# Mutating a nanobody against an anti-sigma factor antagonist

The target is a bacterial anti-sigma factor antagonist.

Target sequence: MNFDVTEERGVILIILNGEMVGGPDATALSEKLHDLITDNKKKIMLDMSEVRWMNSSGLGILIGALNTIRKADGNLKLFGLTDKPRHLLKITQLDKVFDICQTKEEAIDQFV

Starting nanobody, numbered sequentially along its chain: QVQLQESGGGLVQAGGSLRLSCAASGTDFDTFLQGWYRQAPGKEREFVATIFHGVNIAYADSVKGRFTISRDNAKNTVYLQMNSLKPEDTAVYYCAVEYLDGSVGVYWGQGTQVTVSS

The two are predicted to dock like this:
């Protein structure tokens, strides 16, 4: 898994690519989130539309991101869930913990 | 094969505390997400708390500030400390582990009853 970071209308967009299955990519994402928080960038959305597979380690990455952002009084939104990540979130009922939007525009609109 | 054994349930008065334990065997749990779920009579099973690597923790809104999940890696045991218990916390509490295979799935323990009287 890798990711790209951009900013739209004051919201940080992190675009996730590949499978969320743990490993060094979790560390890289965590480090990036801490850098963003240090720069007072606390409105963050994850684009998961290119993530076709996620396991329990991948879910741990999402929980870690949520914790990091919430500790700084920020907000995290997810959008673009594909079938496998959506199913994992549903069977664990963590879809009730995350703020999930349908589209990027919906996520941005909810920050303003 | 993953085997989960819950313990620590019982009858307690409102405002009281209980500590649940979930001993796990059959795998290394460093890479698995572990959690607690509960099912009240006539209701669907609901999420309570989850932990990954001892630091990535999530709670249901209904238990935040009252319940604390923790893990002892040396004992392969996950705990749920339940404080300020309310009658609505009455349920069977299940330990769960999310696992990897060709499909997404959850292993469940047998459950332990928690009853909170008013």
């Amino acid at each position: 898994m890798n990711f790209d970071v951009t900013e739209e209308r004051g919201v940080i967009l992190i675009i996730l690519n590949g499978e969320m299955v743990g490993g060094p990519d979790a560390t890289a994402l965590s480090e990036k989130l801490h850098d963003l928080i240090t720069d007072n960038k606390k409105k963050i959305m994850l684009d998961m539309s290119e993530v076709r597979w996620m396991n329990s380690s991948g879910l741990g990455i999402l929980i870690g991101a949520l914790n990091t952002i919430r500790k700084a009084d920020g907000n995290l939104k997810l959008f673009g869930l594909t079938d496998k990540p959506r199913h994992l979130l549903k069977i664990t009922q963590l879809d009730k913990v995350f703020d999930i939007c349908q589209t990027k525009e919906e996520a941005i609109d909810q920050f303003v | 094969q993953v085997q989960l054994q819950e313990s620590g349930g019982g009858l307690v008065q409102a405002g009281g505390s209980l500590r649940l334990s979930c001993a796990a065997s059959g795998t290394d749990f460093d890479t698995f997400l572990q959690g607690w779920y509960r099912q009240a009579p006539g209701k669907e099973r609901e999420f309570v708390a989850t932990i990954f690597h001892g630091v990535n923790i999530a709670y249901a809104d209904s238990v935040k500030g009252r319940f604390t999940i923790s893990r002892d890696n040396a004992k392969n045991t996950v705990y749920l400390q339940m404080n300020s218990l309310k009658p609505e916390d009455t349920a069977v509490y299940y330990c769960a582990v999310e696992y990897l295979d060709g499909s997404v799935g959850v292993y469940w323990g047998q459950g332990t009853q928690v009853t909170v009287s008013s």

Every structure and binding outcome here is computed rather than measured.

## 1. L33R, F52L, L100G

In the starting binder, our first incumbent, Leu33 rests against the target's Leu59 and Ile63, Phe52 against its Ser57 and Gly60, and Leu100 against its Asn55. If L33R, F52L and L100G are made, binding is predicted to be poorer. No reliable complex emerges. Burying arginine among hydrophobic residues could be costly, but the three effects cannot be separated.

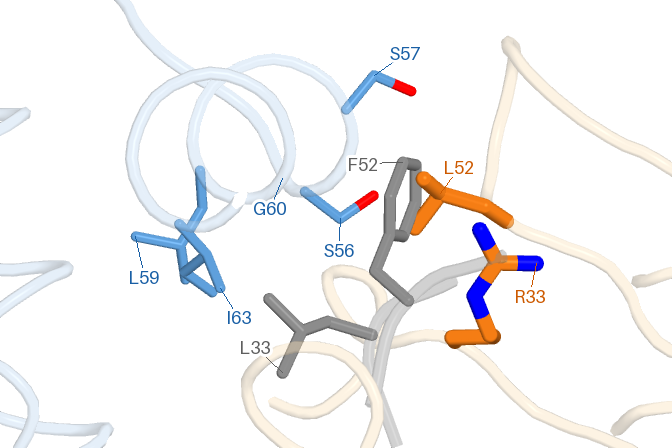
L33R and F52L, with old side chains gray, new ones orange, and target residues including Leu59, Gly60 and Ile63 blue. These views use one predicted model apiece and draw its polar contacts as dashes; only those that persist from model to model count as bonds in the text.

## 2. F52M, E98Q, G105K

Besides Phe52, this variant changes Glu98, which hydrogen-bonds to target Ser56 and touches target Leu88, and Gly105, which grazes target Ile91. Predicted binding deteriorates after F52M, E98Q and G105K. The binder's placement becomes uncertain, so contacts cannot identify the cause.

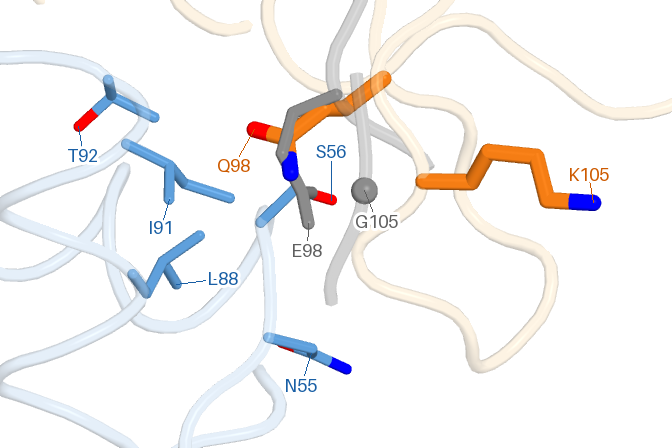
E98Q and G105K laid onto the incumbent's pose, near target Ser56, Leu88 and Ile91.

## 3. D101S

Asp101, in the binder's CDR3 loop, only brushes target Trp53. In this model, D101S appears to leave the binder no better or worse at binding. Serine makes the same faint contact, suggesting little is at stake in this pose. The incumbent stays.

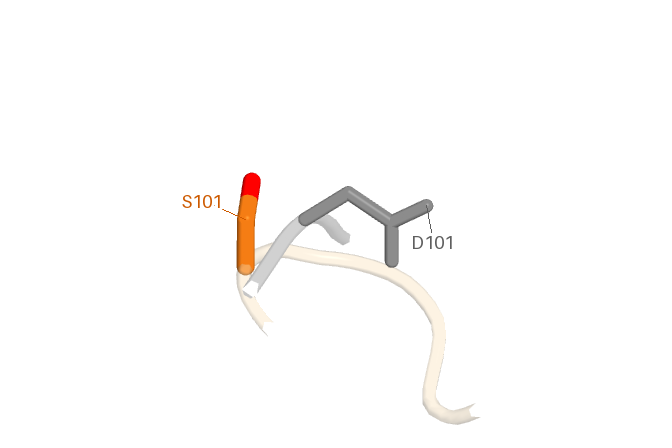
D101S, with no target residue close enough to draw.

## 4. L33I

Binder Leu33, in CDR1, lies against target Leu59 and Ile63. The sequence containing L33I is predicted to bind more loosely. It yields no dependable pose. Isoleucine is similarly hydrophobic but branches nearer the backbone, so shape may matter here.

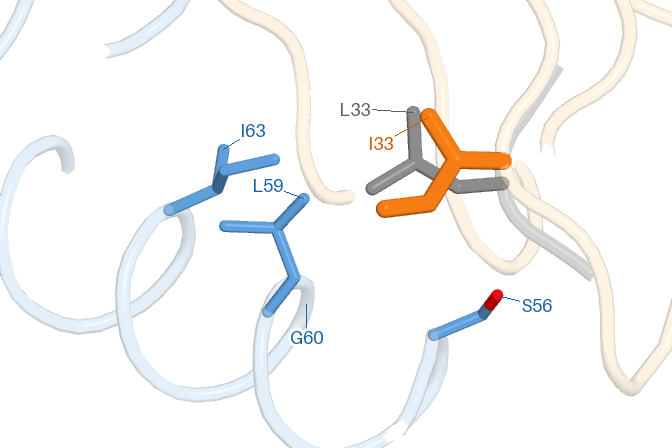
L33I near target Leu59 and Ile63.

## 5. L33M

The same leucine, touching target Leu59 and Ile63, now becomes methionine. L33M is a predicted gain for binding and joins the incumbent. Met33 meets target Thr92, while binder Phe52 leaves target Ser57 and gains target Leu59, Ile63 and Leu94. A flexible, unbranched chain may let the neighboring ring settle onto this hydrophobic patch.

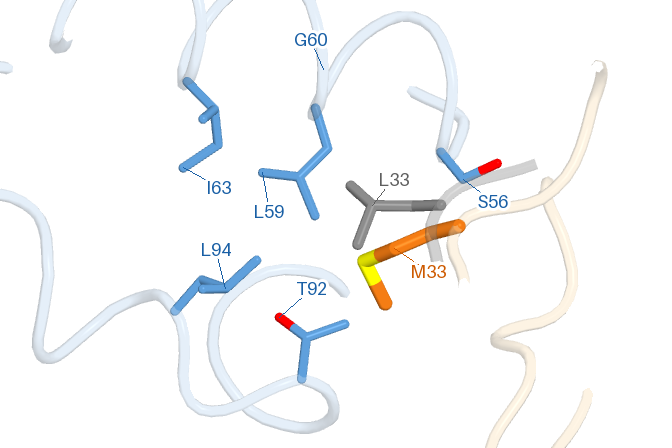
L33M among target Leu59, Ile63, Thr92 and Leu94.

## 6. A58L

Ala58, in the binder's CDR2, sits against target Ile63 and Val97. Introducing A58L greatly decreases predicted affinity. No convincing complex forms in the model; leucine's shape may fit this spot poorly.

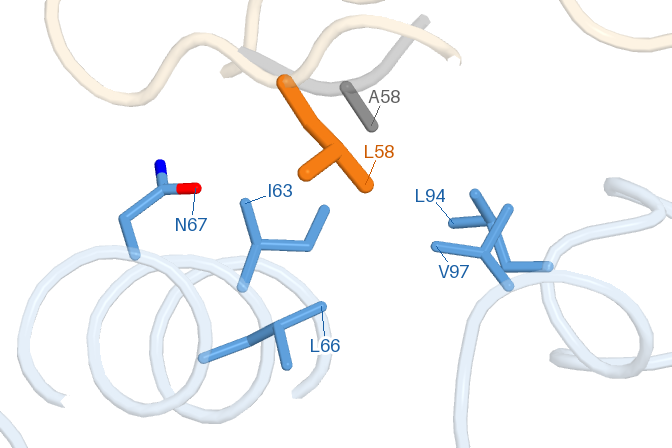
A58L near target Ile63, Leu66 and Val97.

## 7. V104Y

In the incumbent's CDR3, Val104 has no consistent target contact. If V104Y is made, binding is expected to be comparable. Tyrosine reaches target Trp53, His87 and Leu88 and hydrogen-bonds to the backbone of target Met54, while binder Asn56 loses its packing against target Ile63. Extra contacts need not bring a gain, and valine stays.

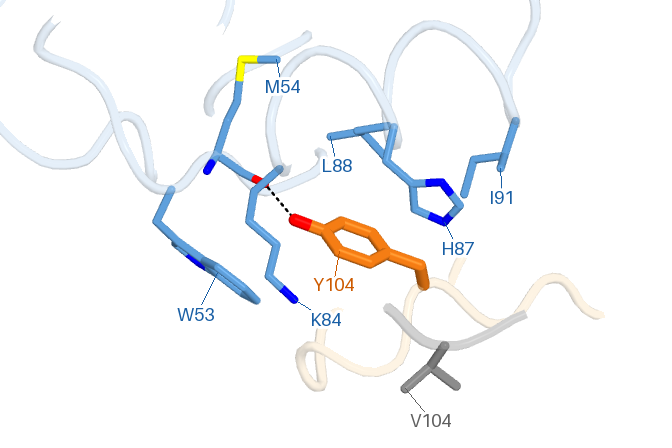
V104Y beside target Trp53, Met54, His87 and Leu88.

## 8. E98F

Binder Glu98 now only skims target Ser56 and Ile91. Modelled binding improves after E98F, which is carried forward. Phe98 and binder Leu100 both lean on target Thr92, and binder Asp101 gains packing against target Asn55. Replacing an underused charge with a ring plausibly makes this surface easier to bury.

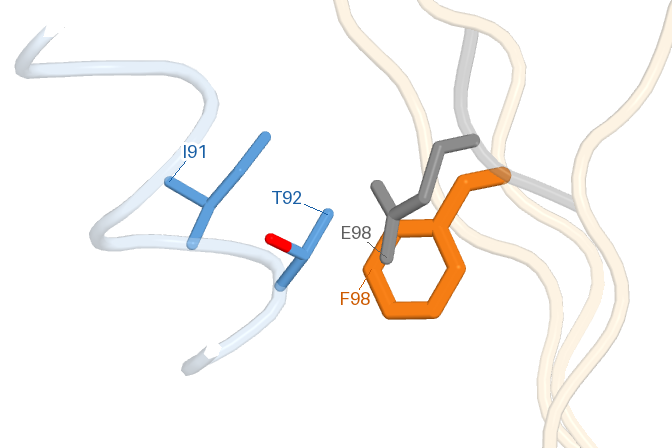
E98F beside target Ile91 and Thr92.

## 9. D101T

Binder Asp101 now touches target Asn55 and hydrogen-bonds to the side chain and backbone of target Ser56. In this model, D101T appears to leave the binder much worse at binding. Threonine merely grazes Asn55, and losing those bonds probably explains the drop. The earlier serine mutation had no such bonds to break: a position's importance can depend on its surroundings.

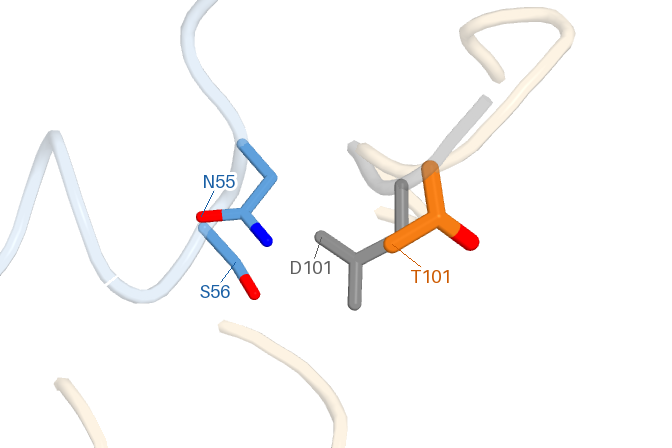
D101T beside target Asn55 and Ser56.

## 10. N56H

Asn56, in the binder's CDR2, contacts target Gly60 and Ile63. The sequence containing N56H is predicted to bind about as tightly. Histidine keeps the Gly60 contact, suggesting another polar side chain can serve, but the incumbent stands.

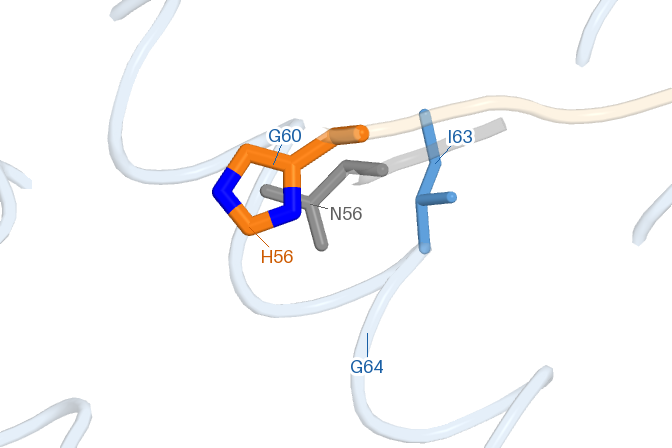
N56H near target Gly60, Ile63 and Gly64.

## 11. T31S, N56G, A58T

Binder Thr31 brushes target Ser56, Asn56 rests on target Gly60 and Ile63, and Ala58 lightly meets target Ile63, Leu94 and Val97. Together, T31S, N56G and A58T are a predicted loss for binding. Thr58 presses against Val97, but Ser31 and Gly56 hold no stable contact. Shortening these two may remove useful packing, though neither is isolated.

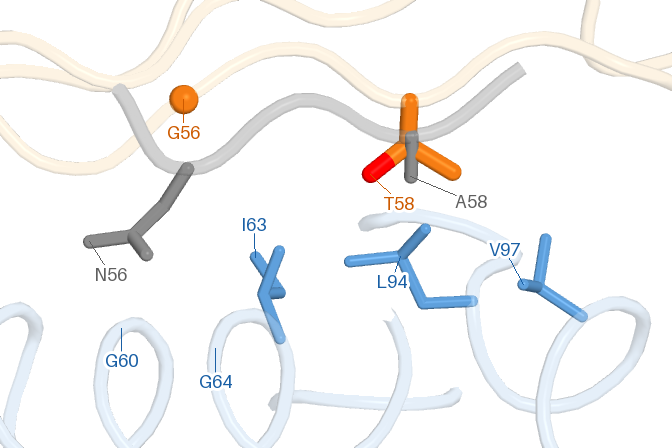
A58T and N56G near target Gly60, Ile63 and Val97.

## 12. L100Y

Binder Leu100 nestles among target Ser56, Leu88 and Thr92. Introducing L100Y sharply decreases computed affinity. The binder cannot be placed reliably, perhaps because a long, rigid ring does not fit between these target segments.

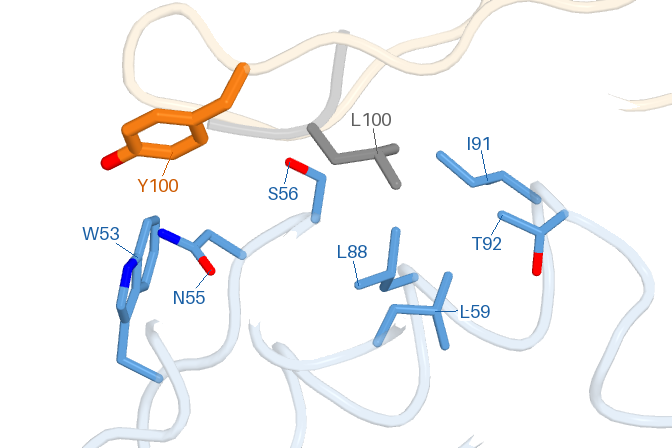
L100Y among target Ser56, Leu88 and Thr92.

## 13. H53P

His53, in the binder's CDR2, scarcely reaches target Ser57. If H53P is made, binding is predicted to be better, and this variant becomes the incumbent. Pro53 sits against target Ser56, binder Asn56 hydrogen-bonds to the backbone of target Gly60, and binder Val104 gains target His87 and Leu88. Proline restricts the backbone and may hold the loop in a favorable shape.

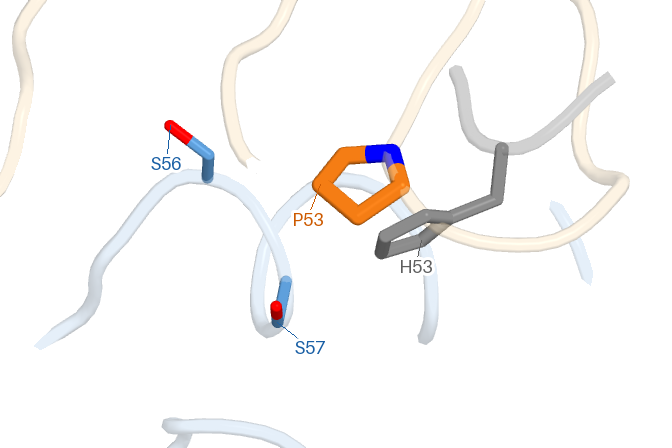
H53P beside target Ser56 and Ser57.

## 14. T50V, F52I, L100V

Binder Thr50 grazes target Leu94; Phe52 covers target Leu59, Gly60, Ile63 and Leu94; Leu100 touches target Ser56 and Leu88. Predicted binding deteriorates markedly after T50V, F52I and L100V. Val50 takes over Leu94 from position 52, Val100 trades target Ser56 for Asn55, and Pro53 also loses target Ser56. Branching near the backbone at 52 and 100 might distort the loops, but no single mutation can be blamed.

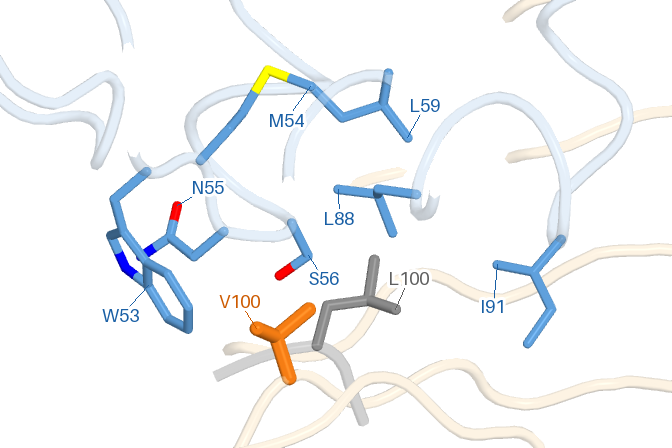
L100V near target Asn55, Ser56 and Leu88.

## 15. A58I, D101E, G102S

Binder Ala58 touches target Ile63, Asp101 touches target Asn55, and Gly102's backbone hydrogen-bonds to target Lys84. In this model, A58I, D101E and G102S appear to leave binding no better or worse, so none is kept. Ile58 adds target Val97, Glu101 hydrogen-bonds to target Asn55, Ser56 and Lys84, and Ser102 meets target Trp53. Effects may cancel, but tolerance of isoleucine suggests that size alone does not explain A58L.

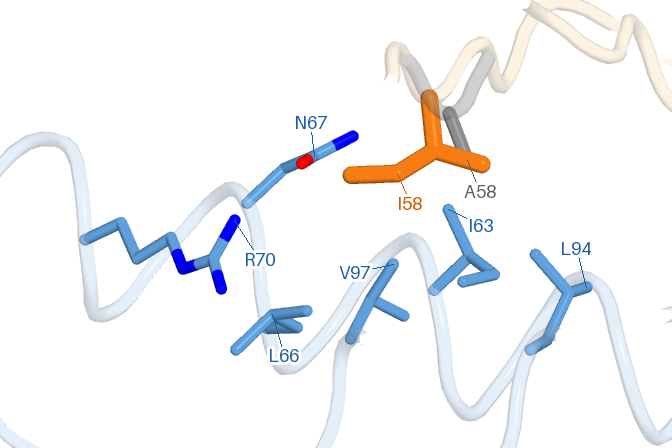
A58I near target Ile63, Leu66 and Val97.

## 16. T31S, N56T, I57P

Binder Thr31 skims target Ser56, Asn56 hydrogen-bonds to the backbone of target Gly60, and Ile57's backbone bonds to target Asn67. The sequence containing T31S, N56T and I57P is expected to bind more loosely. Ser31 remains peripheral, the Gly60 bond disappears, and Thr56's backbone takes over Asn67. Proline's lack of a backbone NH may contribute to this rearrangement.

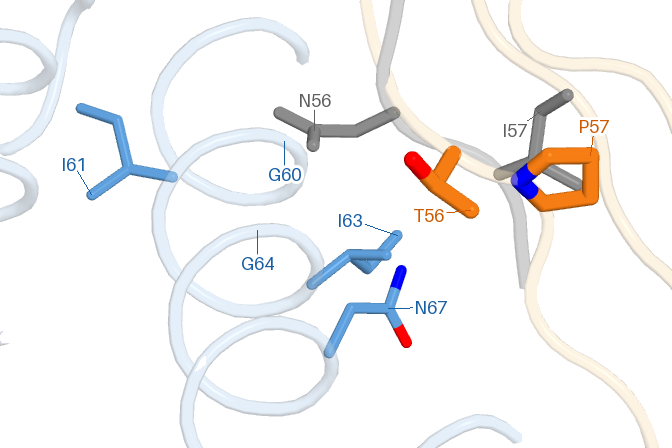
N56T and I57P near target Gly60, Ile63 and Asn67.

## 17. N56L

Binder Asn56 both touches target Gly60 and hydrogen-bonds to its backbone. N56L is a computed loss for binding. Leucine keeps the packing but cannot make the bond, while binder Pro53 loses target Ser56 and Phe47 stops packing against target Gln93. Backbone left exposed by glycine probably favors a polar partner.

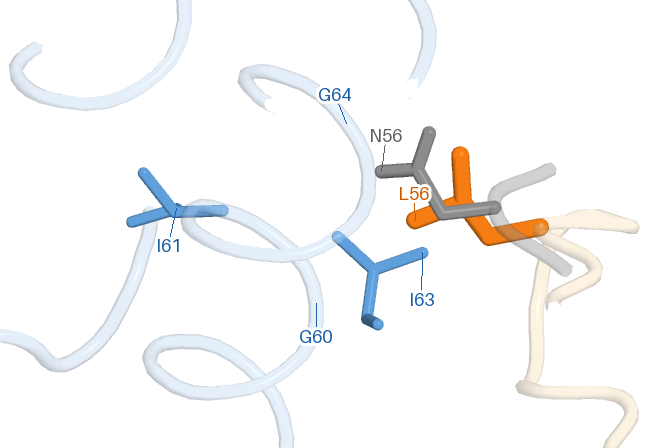
N56L near target Gly60, Ile63 and Gly64.

## 18. T31H, F52L, V104Y

Binder Thr31 brushes target Ser56; Phe52 covers target Leu59, Gly60, Ile63 and Leu94; Val104 meets target His87, Leu88 and Ile91. Introducing T31H, F52L and V104Y increases predicted affinity, and all three are kept. His31 stays peripheral, and Leu52 retains all but Leu94. Tyr104 adds target Trp53 and Lys84 and a hydrogen bond to the backbone of target Met54. Its broad reach may help, but V104Y alone was neutral in an earlier incumbent, so credit belongs to the combination.

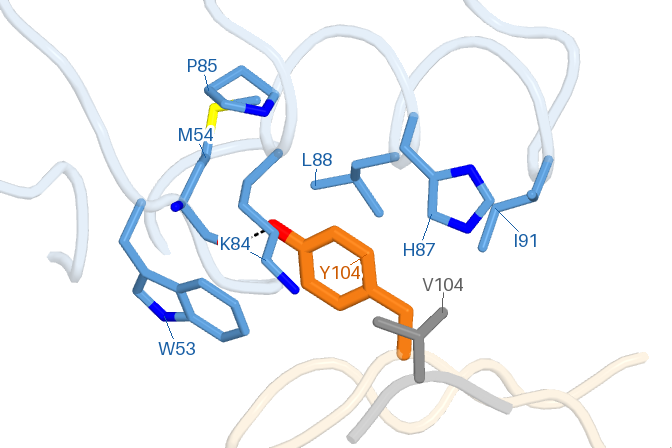
V104Y among target Trp53, Met54, Lys84, His87, Leu88 and Ile91.

## What this target wants from a binder

The best design carries T31H, L33M, F52L, H53P, E98F and V104Y and is predicted to bind far better than the start, with a confidently modelled interface.

Final sequence: QVQLQESGGGLVQAGGSLRLSCAASGTDFDHFMQGWYRQAPGKEREFVATILPGVNIAYADSVKGRFTISRDNAKNTVYLQMNSLKPEDTAVYYCAVFYLDGSYGVYWGQGTQVTVSS

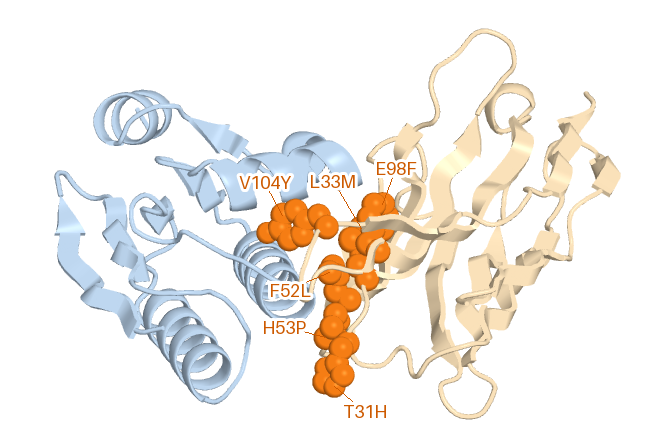
The final complex, with target pale blue, binder pale orange and mutated side chains as orange spheres.

The predictions favor well-fitted hydrophobic side chains at the center: binder Met33 and Phe98 against target Thr92, and leucine or phenylalanine at 52 over target Leu59, Gly60 and Ile63. Binder Pro53 and Leu100 both meet target Ser56. Met33, Phe98 and Pro53 each have support from a single mutation, whereas Tyr104 appears in a gain only with other changes.

Around this center, the models favor polar side chains at binder position 56, facing target Gly60, and an acidic one at 101, facing target Asn55 and Ser56. Binder Ile57's backbone bonds to target Asn67. Framework residues Tyr37, Arg45 and Phe47 hold the target's Thr92–Val97 stretch, although no variant tests them.

The predictions argue against isoleucine at 33, leucine at 56 or 58, tyrosine at 100 and threonine at 101. They also favor judging each mutation in its current setting, since contacts shift as other positions change.